# Swapping residues in an antibody against the EH domain of Increased rDNA silencing protein 4

The target was the EH domain of Increased rDNA silencing protein 4 from *Coccidioides immitis*.

Target sequence: ERKRYEEVWEANRGVARFGVMHDPNVDQKVIRKSLAYEDLVVDLVVRDIWSRSRLPQAELAKIWKLVSHDAVGMLSREEFVVGMWLIDQCLKGHGLPTNVPKSVWKSVQ

Starting antibody Fv, numbered sequentially along each chain: VH: QVQLVQSGAEVKKPGASVKVSCKAFGYTFTDSNIHWVRQAPGQGLEWVGWINPNSGETNYAQKFQGRVTMTRDTSISTAYMELSRLRSDDTAVYYCARARPETNSLDIWGQGTMVTVSS VL: DIQMTQSPSSVSASVGDRVTIACRASESVSWFLNWYQQRPGKAPQLLIYAATDLASGVPSRFSGSGSGTDFTLTINSLQPEDFATYYCQQYYDDPWTFGGGTKLEIK

Modelled complex:
């Protein structure tokens, strides 16, 4: 299951990466920061993937809050994989935890 | 036809209570939350809270906590919002609106109920 | 509470113009944003949900864009019936909060 979720992350990472890399007027420091985002999945891409679950939008908002640690509007590999796992738990009829256990975070590292 | 029909306008004195009703037609009442949103004359929209008609669970904006009570009667597909200890700045149009779980957006609105609080 | 700031507060434009309305959240709301239209004397109506998706029956001249903290509603080829006030609204966190509104006046 973790391997399946990582394959979905790999296929979608960097899809909505900004055109900053192709703008000739952007200095090199901004370009290097933009390259750091290639391992992230943009929130609109996440929206499209997670909404295929048919889960209520209120549940998807809770899942996003449980896994997202930055203000950039993107998810890292670990965050995306845990999010997909939480979606799968909801689809199996389990409830969402108040916090993702540290053992779960360690399992995806 | 899907619609929400609200009770008529109310004129109240400060310190009184008002109870606004919102009757649902054309869909399964218990499948969607009912939200209450108010609008003071010439002003923007302000969220009051929601009720889950299936469970009766509610969530209120902190500003209204302790003064608002939302209830429902599933046998007549009707939601209610009661606001107590009214003051003049509660003068507003009060809307109910449906939020379906798949969008969590207010896709059907009642016509609004004007509540006027005057001394 | 997440504050939603709209700009401009009002705009005048002619039929056929392209109009943009901005909405900024005080913290990220990801894609959890809706847009509503309110014609004078009427209840609001849903235009856009999930930041970019058109509600049923909404003309294609309306579009939503953005995510995170910065959102835009665009009206292409403005029509007389578009005279209204427009509100953004986040549903990322309770309490739900609306922007202050943008009044669009048709010249």
């Amino acid at each position: 299951e973790r391997k399946r979720y990582e394959e979905v992350w790999e296929a979608n990472r960097g899809v909505a990466r900004f055109g900053v890399m192709h703008d000739p007027n952007v200095d090199q420091k901004v370009i290097r920061k933009s390259l750091a985002y290639e391992d992230l999945v943009v929130d609109l891409v996440v929206r499209d993937i997670w909404s295929r679950s048919r889960l209520p939008q209120a549940e998807l908002a809770k899942i996003w809050k449980l896994v997202s640690h930055d203000a950039v509007g993107m998810l890292s590999r670990e965050e995306f994989v845990v999010g997909m796992w939480l979606i799968d738990q909801c689809l199996k009829g389990h409830g969402l935890p108040t916090n993702v256990p540290k053992s779960v975070w360690k399992s995806v590292q | 036809q899907v619609q929400l029909v609200q009770s008529g306008a109310e004129v109240k004195k400060p310190g009184a209570s008002v109870k606004v009703s919102c009757k649902a037609f054309g869909y399964t009442f218990t499948d969607s939350n009912i939200h209450w949103v108010r609008q003071a004359p010439g002003q923007g929209l302000e969220w009051v809270g929601w009720i889950n008609p299936n469970s009766g669970e509610t969530n209120y904006a902190q500003k209204f906590q302790g003064r608002v009570t939302m209830t429902r009667d599933t046998s007549i597909s009707t939601a209610y919002m009661e606001l107590s200890r009214l003051r003049s700045d509660d003068t507003a149009v009060y809307y109910c609106a449906r939020a379906r779980p798949e969008t969590n957006s207010l896709d059907i609105w009642g016509q609004g109920t004007m509540v006027t609080v005057s001394s | 509470d997440i504050q939603m700031t709209q700009s401009p507060s009002s705009v005048s434009a002619s039929v056929g113009d392209r109009v943009t309305i901005a909405c900024r959240a005080s913290e990220s709301v990801s894609w959890f944003l809706n847009w509503y239209q309110q014609r004078p004397g009427k209840a609001p109506q849903l235009l856009i949900y999930a930041a970019t998706d058109l509600a049923s029956g909404v003309p294609s001249r309306f579009s939503g864009s953005g995510s995170g903290t910065d959102f835009t509603l665009t009206i292409n080829s403005l029509q007389p019936e578009d005279f209204a006030t427009y509100y953004c609204q986040q549903y990322y966190d309770d309490p739900w909060t609306f922007g202050g509104g943008t009044k669009l006046e048709i010249k």

Every structure and binding effect described here was computed, not measured.

## Candidate 1: light Ser30Leu + Phe32Met + Tyr92Leu

In CDR-L1, light Ser30 touched target Trp64, and light Phe32 lay against target Leu60 and Ala61. In CDR-L3, light Tyr92 met target Trp64 and Lys65, with a backbone hydrogen bond to the latter. According to the prediction, the triple variant bound better than the starting design, and it became the reference, the best design so far.

Light Leu30 reached target Asp43 as well as Trp64, while light Met32 kept only target Ala61 and light Leu92 only its packing against target Lys65. Heavy Asn104 and light Tyr91 gained contact with target Gln57, whereas light Trp31 and Asp93 stopped packing against target Leu60 and Lys65, respectively. Leucine's larger nonpolar surface at light 30 may have helped, but no swap was isolated.

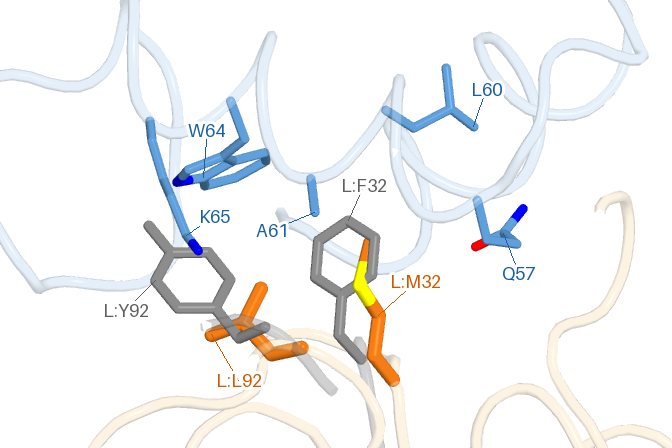
Light Phe32Met + Tyr92Leu with target Gln57, Leu60, Ala61, Trp64 and Lys65, showing old side chains in gray, new ones in orange and target residues in blue. Throughout, dashed lines are the polar contacts of just the one model drawn; the description keeps to bonds found in a majority of the models.

## Candidate 2: heavy Pro101Ala + heavy Thr103Leu + light Thr52Trp

In CDR-H3, heavy Pro101 rested on target Pro56 and shared a backbone hydrogen bond with target Gln57, which heavy Thr103 grazed. Light Thr52, in CDR-L2, hydrogen-bonded to target Arg47. Following these swaps, the complex showed severely impaired predicted binding.

The antibody could not be placed reliably. Losing proline's rigidity or replacing a small hydrogen-bonding residue with a bulky ring could each have been responsible.

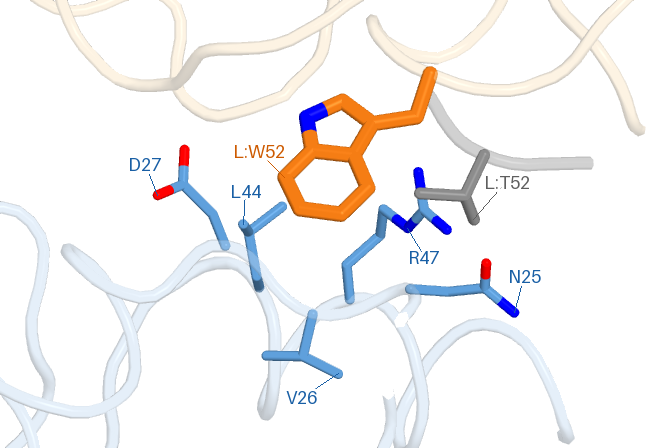
Light Thr52Trp with target Asn25, Val26, Asp27, Leu44 and Arg47.

## Candidate 3: light Trp31Glu

Light Trp31, in CDR-L1, spanned target Asp43, Val46, Arg47 and Trp64 and hydrogen-bonded to target Gln57. Modelled against the target, the glutamate variant showed a large loss in affinity.

No dependable binding geometry emerged. Glutamate probably could not replace the broad indole surface against these helices, and its charge may have repelled target Asp43.

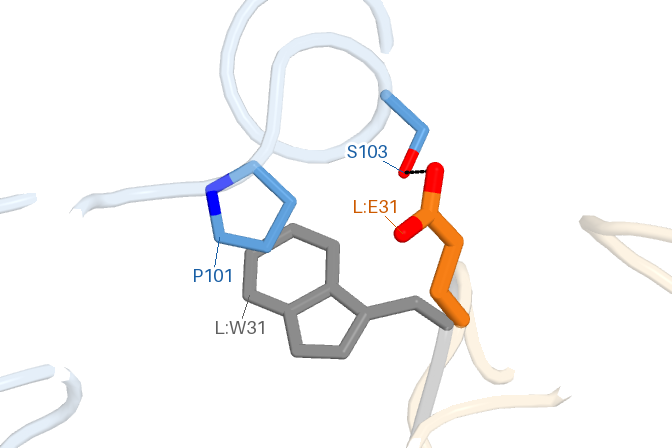
Light Trp31Glu, with the reference overlaid on the candidate's pose and target Pro101 and Ser103 drawn.

## Candidate 4: heavy Glu102Thr

Heavy Glu102, in CDR-H3, only brushed target Leu55 and Gln57. Predicted binding strength for the threonine variant was far lower than for the reference.

The pose became uncertain, which such faint contacts did not explain. Removing the charge or adding a β-branched side chain may have disturbed the loop.

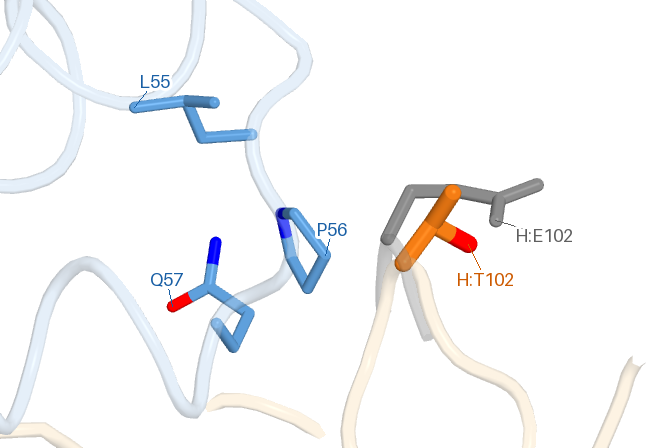
Heavy Glu102Thr with target Leu55, Pro56 and Gln57.

## Candidate 5: light Tyr91His

Light Tyr91, in CDR-L3, leaned against target Gln57. With histidine there, the antibody was predicted to be a tighter binder than the reference, and took its place.

Light His91 kept that contact, and light Met32 now reached target Leu60. The smaller polar ring may have suited the glutamine's amide while letting its neighbours settle closer.

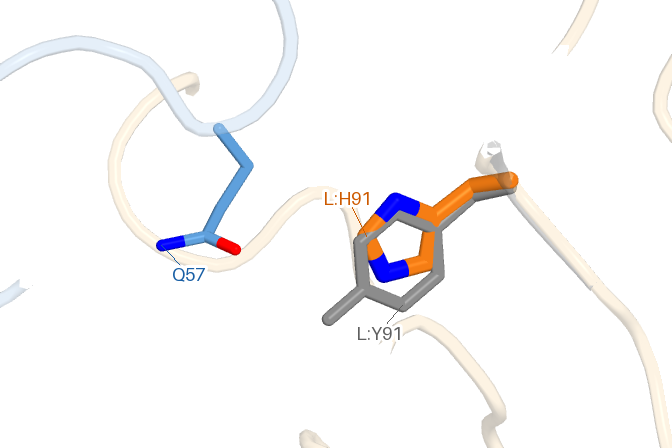
Light Tyr91His with target Gln57.

## Candidate 6: heavy Pro101Lys + light His91Phe + light Asp93Ser

Heavy Pro101 held target Pro56 and the Gln57 backbone, light His91 touched target Gln57, and light Asp93 in CDR-L3 formed a salt bridge with target Lys65. According to the prediction, this variant bound far worse than the reference.

Its placement was too doubtful to assign contacts. Both candidates lacking heavy Pro101 had fared badly, suggesting that the proline shaped CDR-H3, although each carried other swaps.

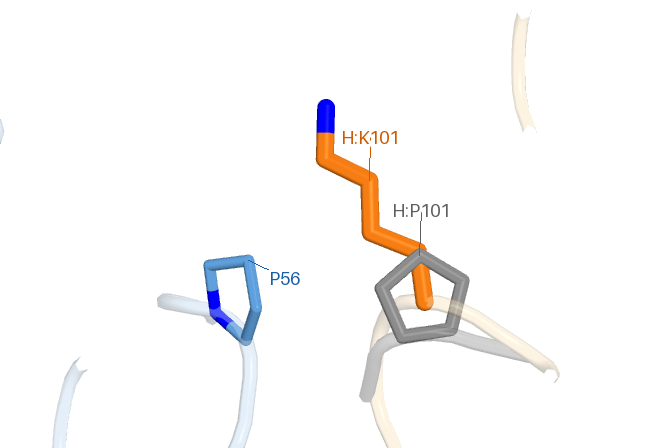
Heavy Pro101Lys with target Pro56.

## Candidate 7: light Leu92Ala

Light Leu92 lay against target Lys65. Following the swap to alanine, the modelled complex showed impaired binding.

Light Ala92 merely grazed target Ala61 and Lys65. Elsewhere, target Lys29 gained a salt bridge with light Asp70 but also approached the like-charged light Arg24. A methyl group was probably too short to cover the hydrocarbon stem of target Lys65.

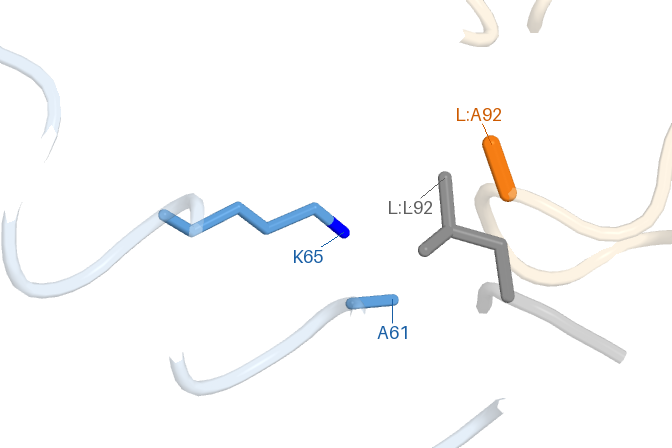
Light Leu92Ala with target Ala61 and Lys65.

## Candidate 8: light Leu30Tyr

Light Leu30 sat against target Asp43 and Trp64. Assessed against the target, the tyrosine variant gave a large loss in computed affinity.

No trustworthy arrangement of the complex was found. Tyrosine's long, rigid ring may have exceeded the space that leucine occupied.

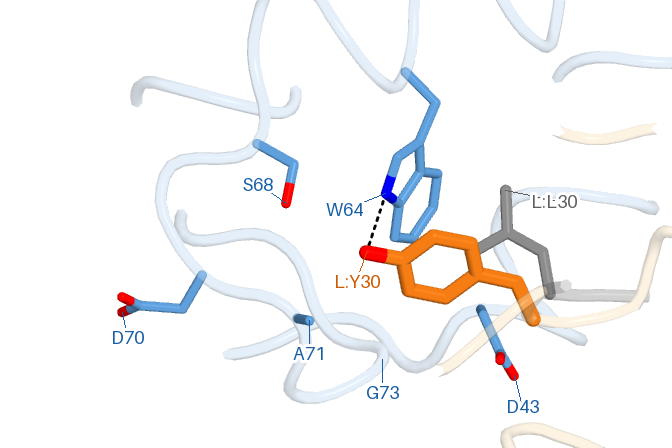
Light Leu30Tyr with target Asp43, Trp64, Ser68, Asp70, Ala71 and Gly73.

## Candidate 9: heavy Asn104Ser + light His91Asp + light Pro95Leu

Heavy Asn104, in CDR-H3, and light His91 both touched target Gln57, while light Pro95 in CDR-L3 had no consistent target contact. Predicted binding strength for this variant was much lower than for the reference.

Heavy Ser104 still met target Gln57, and heavy Glu102 gained a backbone hydrogen bond to it. Neither light Asp91 nor Leu95 engaged the target steadily, and light Leu92 and Asp93 lost their hold on target Lys65. The light swaps may have reshaped CDR-L3, but their effects could not be separated.

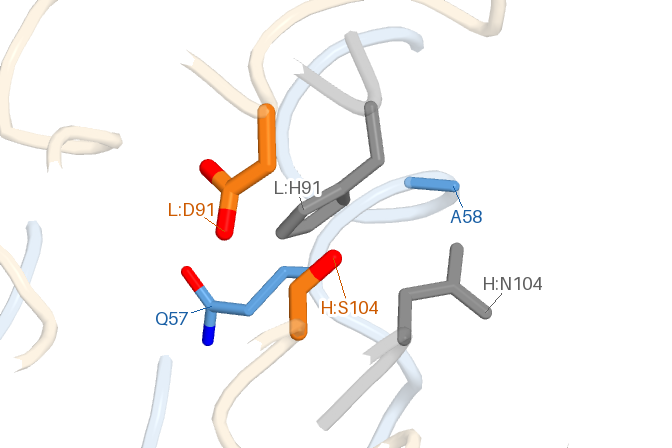
Heavy Asn104Ser + light His91Asp with target Gln57 and Ala58.

## Candidate 10: light Asp93Gln

Light Asp93 paired its charge with target Lys65. Following the swap to neutral glutamine, predicted binding was essentially unchanged, and the reference stayed.

Light Gln93 only skimmed target Lys65, and light Leu92 lost its packing there, while light Gly68 in the framework gained a backbone hydrogen bond to target Asp43. That bond may have compensated, or the salt bridge contributed little, as is common when water competes for the charges.

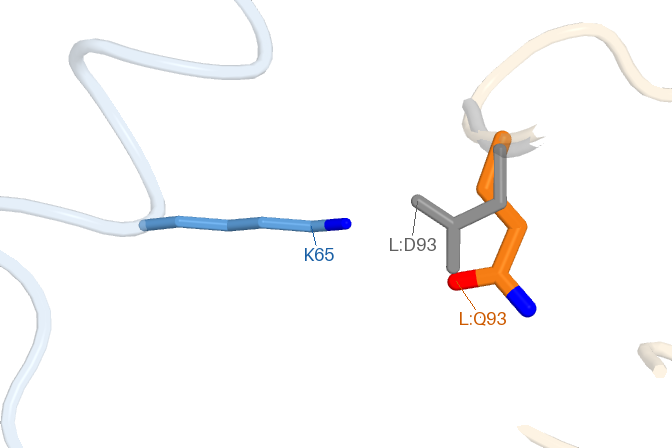
Light Asp93Gln with target Lys65.

## Candidate 11: heavy Asn52Asp + light Leu30Ala + light Met32Phe

Heavy Asn52, in CDR-H2, made no lasting target contact. Light Leu30 touched target Asp43 and Trp64, and light Met32 touched target Leu60 and Ala61. With all three swapped, the antibody was predicted to be about as tight a binder as the reference, which was retained.

Heavy Asp52 remained unengaged. Light Ala30 kept only target Trp64, which light Phe32 now also reached. Light Gly68 gained its backbone bond to target Asp43 and light Asp93 added packing against target Lys65, but heavy Asn104 and light His91 left target Gln57. Gains and losses plausibly cancelled.

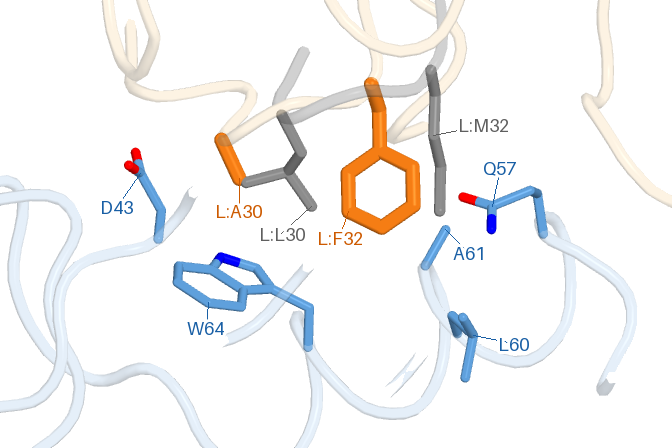
Light Met32Phe + Leu30Ala with target Asp43, Gln57, Leu60, Ala61 and Trp64.

## Candidate 12: light Leu92Phe

Light Leu92 rested on target Lys65 alone. According to the prediction, the phenylalanine variant bound slightly better, making it the new reference.

Light Phe92 covered target Ala61 and Lys65 and made a backbone hydrogen bond to the lysine, while light Gly68 made one to target Asp43. Together with the alanine result, this suggested that a larger nonpolar side chain suited this face of the helix.

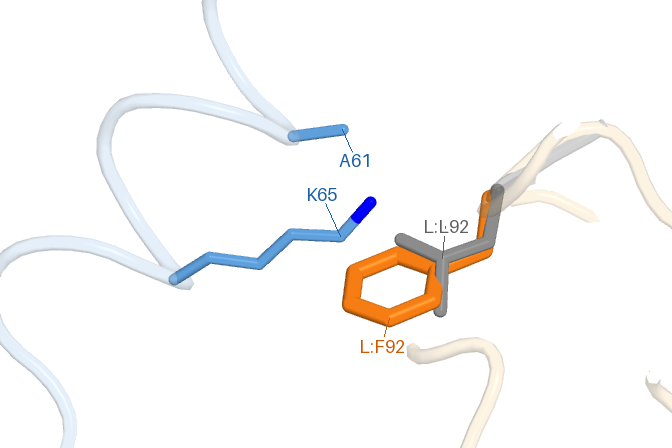
Light Leu92Phe with target Ala61 and Lys65.

## Candidate 13: heavy Asn104Ser + light Trp31Phe + light Phe92Tyr

Heavy Asn104 touched target Gln57, to which light Trp31 hydrogen-bonded while covering target Asp43, Val46, Arg47 and Trp64. Light Phe92 held target Ala61 and Lys65. Following these swaps, the modelled complex showed greatly impaired binding.

The antibody's position was left in doubt. Phenylalanine is smaller than tryptophan and lacks its hydrogen-bond donor, so light Trp31Phe was a likely cause, though it was not tested alone.

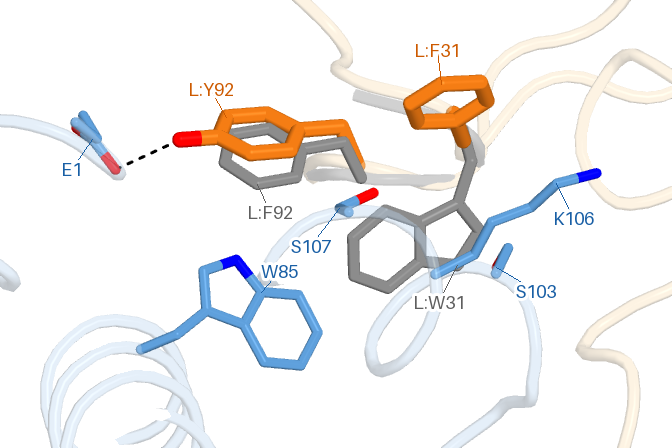
Light Trp31Phe + Phe92Tyr, with the reference overlaid on the candidate's pose and target Glu1, Trp85, Ser103, Lys106 and Ser107 drawn.

## Candidate 14: heavy Asn104Ala

Heavy Asn104 lay against target Gln57. Modelled against the target, the alanine variant showed no appreciable change in affinity and was not carried forward.

Heavy Ala104 preserved the contact, and heavy Glu102 gained a backbone hydrogen bond to target Gln57. The asparagine's amide therefore appeared dispensable.

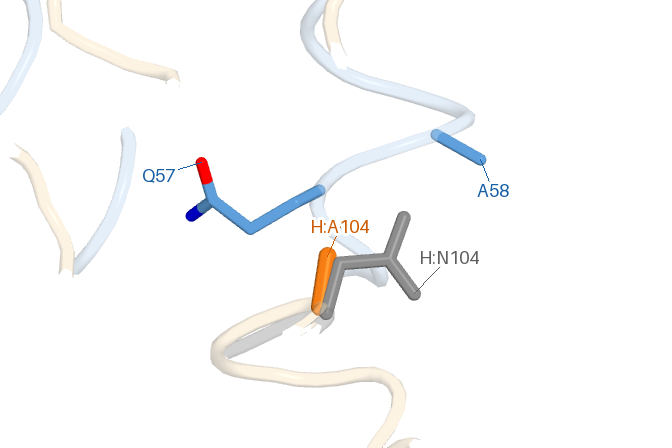
Heavy Asn104Ala with target Gln57 and Ala58.

## Candidate 15: light Asp93Gln beside Phe92

Light Asp93 still formed its salt bridge with target Lys65, now next to light Phe92. Predicted binding strength for the glutamine variant was about level with the reference, so aspartate stayed.

Light Gln93 hardly reached the lysine, and light Phe92 lost its backbone bond there. Light Leu30 and Gly68 also lost their contacts with target Asp43, while heavy Glu102 gained a backbone bond to target Gln57. The salt bridge again seemed optional, although the contacts did not explain why the other losses cost so little.

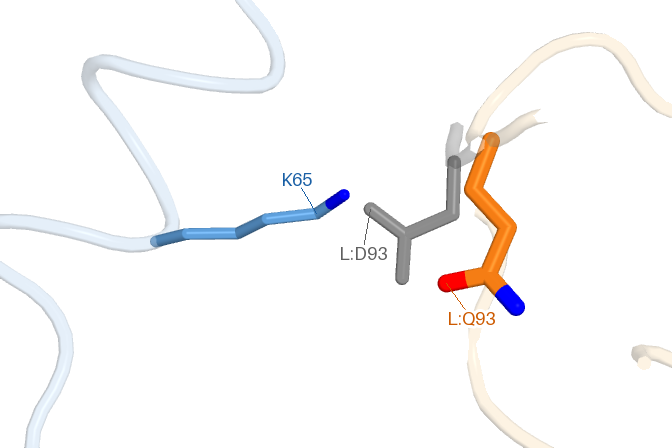
Light Asp93Gln with target Lys65.

## Candidate 16: heavy Glu102Asp

Heavy Glu102 made glancing contact with target Leu55 and Gln57. With the shorter aspartate, the antibody was predicted to be a slightly looser binder than the reference.

Heavy Asp102 brushed only target Gln57, and light Asp70 gained contact with target Asn25. Since aspartate cost much less than threonine had, negative charge may have mattered more here than length.

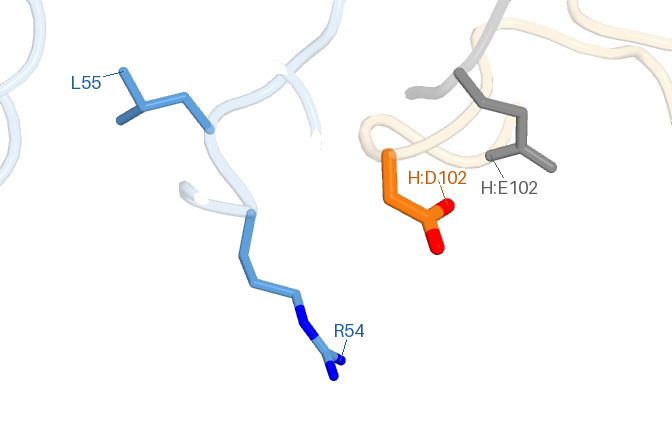
Heavy Glu102Asp with target Arg54 and Leu55.

## The design carrying light Ser30Leu + Phe32Met + Tyr91His + Tyr92Phe

Candidate 12 was the best overall, building on candidates 1 and 5 and leaving the heavy chain unchanged. It was predicted to bind far better than the starting antibody, and its interface was modelled with confidence.

Final sequence: VH: QVQLVQSGAEVKKPGASVKVSCKAFGYTFTDSNIHWVRQAPGQGLEWVGWINPNSGETNYAQKFQGRVTMTRDTSISTAYMELSRLRSDDTAVYYCARARPETNSLDIWGQGTMVTVSS VL: DIQMTQSPSSVSASVGDRVTIACRASESVLWMLNWYQQRPGKAPQLLIYAATDLASGVPSRFSGSGSGTDFTLTINSLQPEDFATYYCQQHFDDPWTFGGGTKLEIK

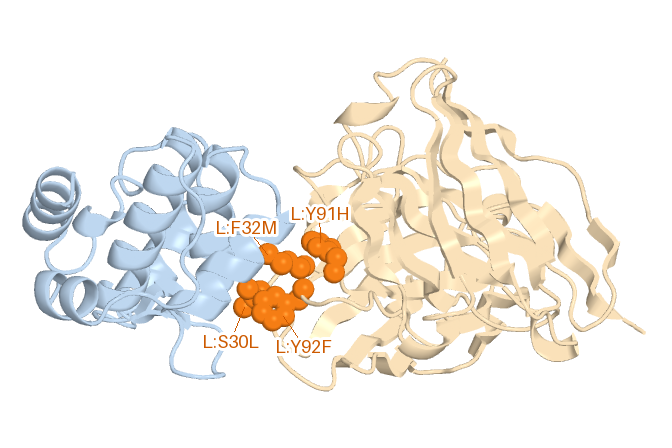
The whole final complex, with the target in pale blue, the antibody in pale orange and side chains that differ from the start as orange spheres.

## What this target wants from a binder

The predictions favored nonpolar light-chain surface against the target's helices, centred on light Trp31 across target Asp43, Val46, Arg47 and Trp64. At light 92, facing target Ala61 and Lys65, phenylalanine edged out leucine, which beat alanine. Light Leu30 with Met32 did about as well as a candidate containing light Ala30 with Phe32.

Around target Pro56 and Gln57, they favored histidine over tyrosine at light 91, glutamate at heavy 102 and probably proline at heavy 101. The final design also kept hydrogen bonds from light Ala50 and Thr52 to target Arg47 and from light Ser67 to target Asp43, though none was tested in isolation. Heavy 104 tolerated alanine, and light 93 tolerated glutamine.

The predictions argued against replacing light Trp31, placing tyrosine at light 30 or threonine at heavy 102, and trimming light 92 to alanine. Combinations that removed heavy Pro101, or paired light Asp91 with Leu95, were also strongly disfavored.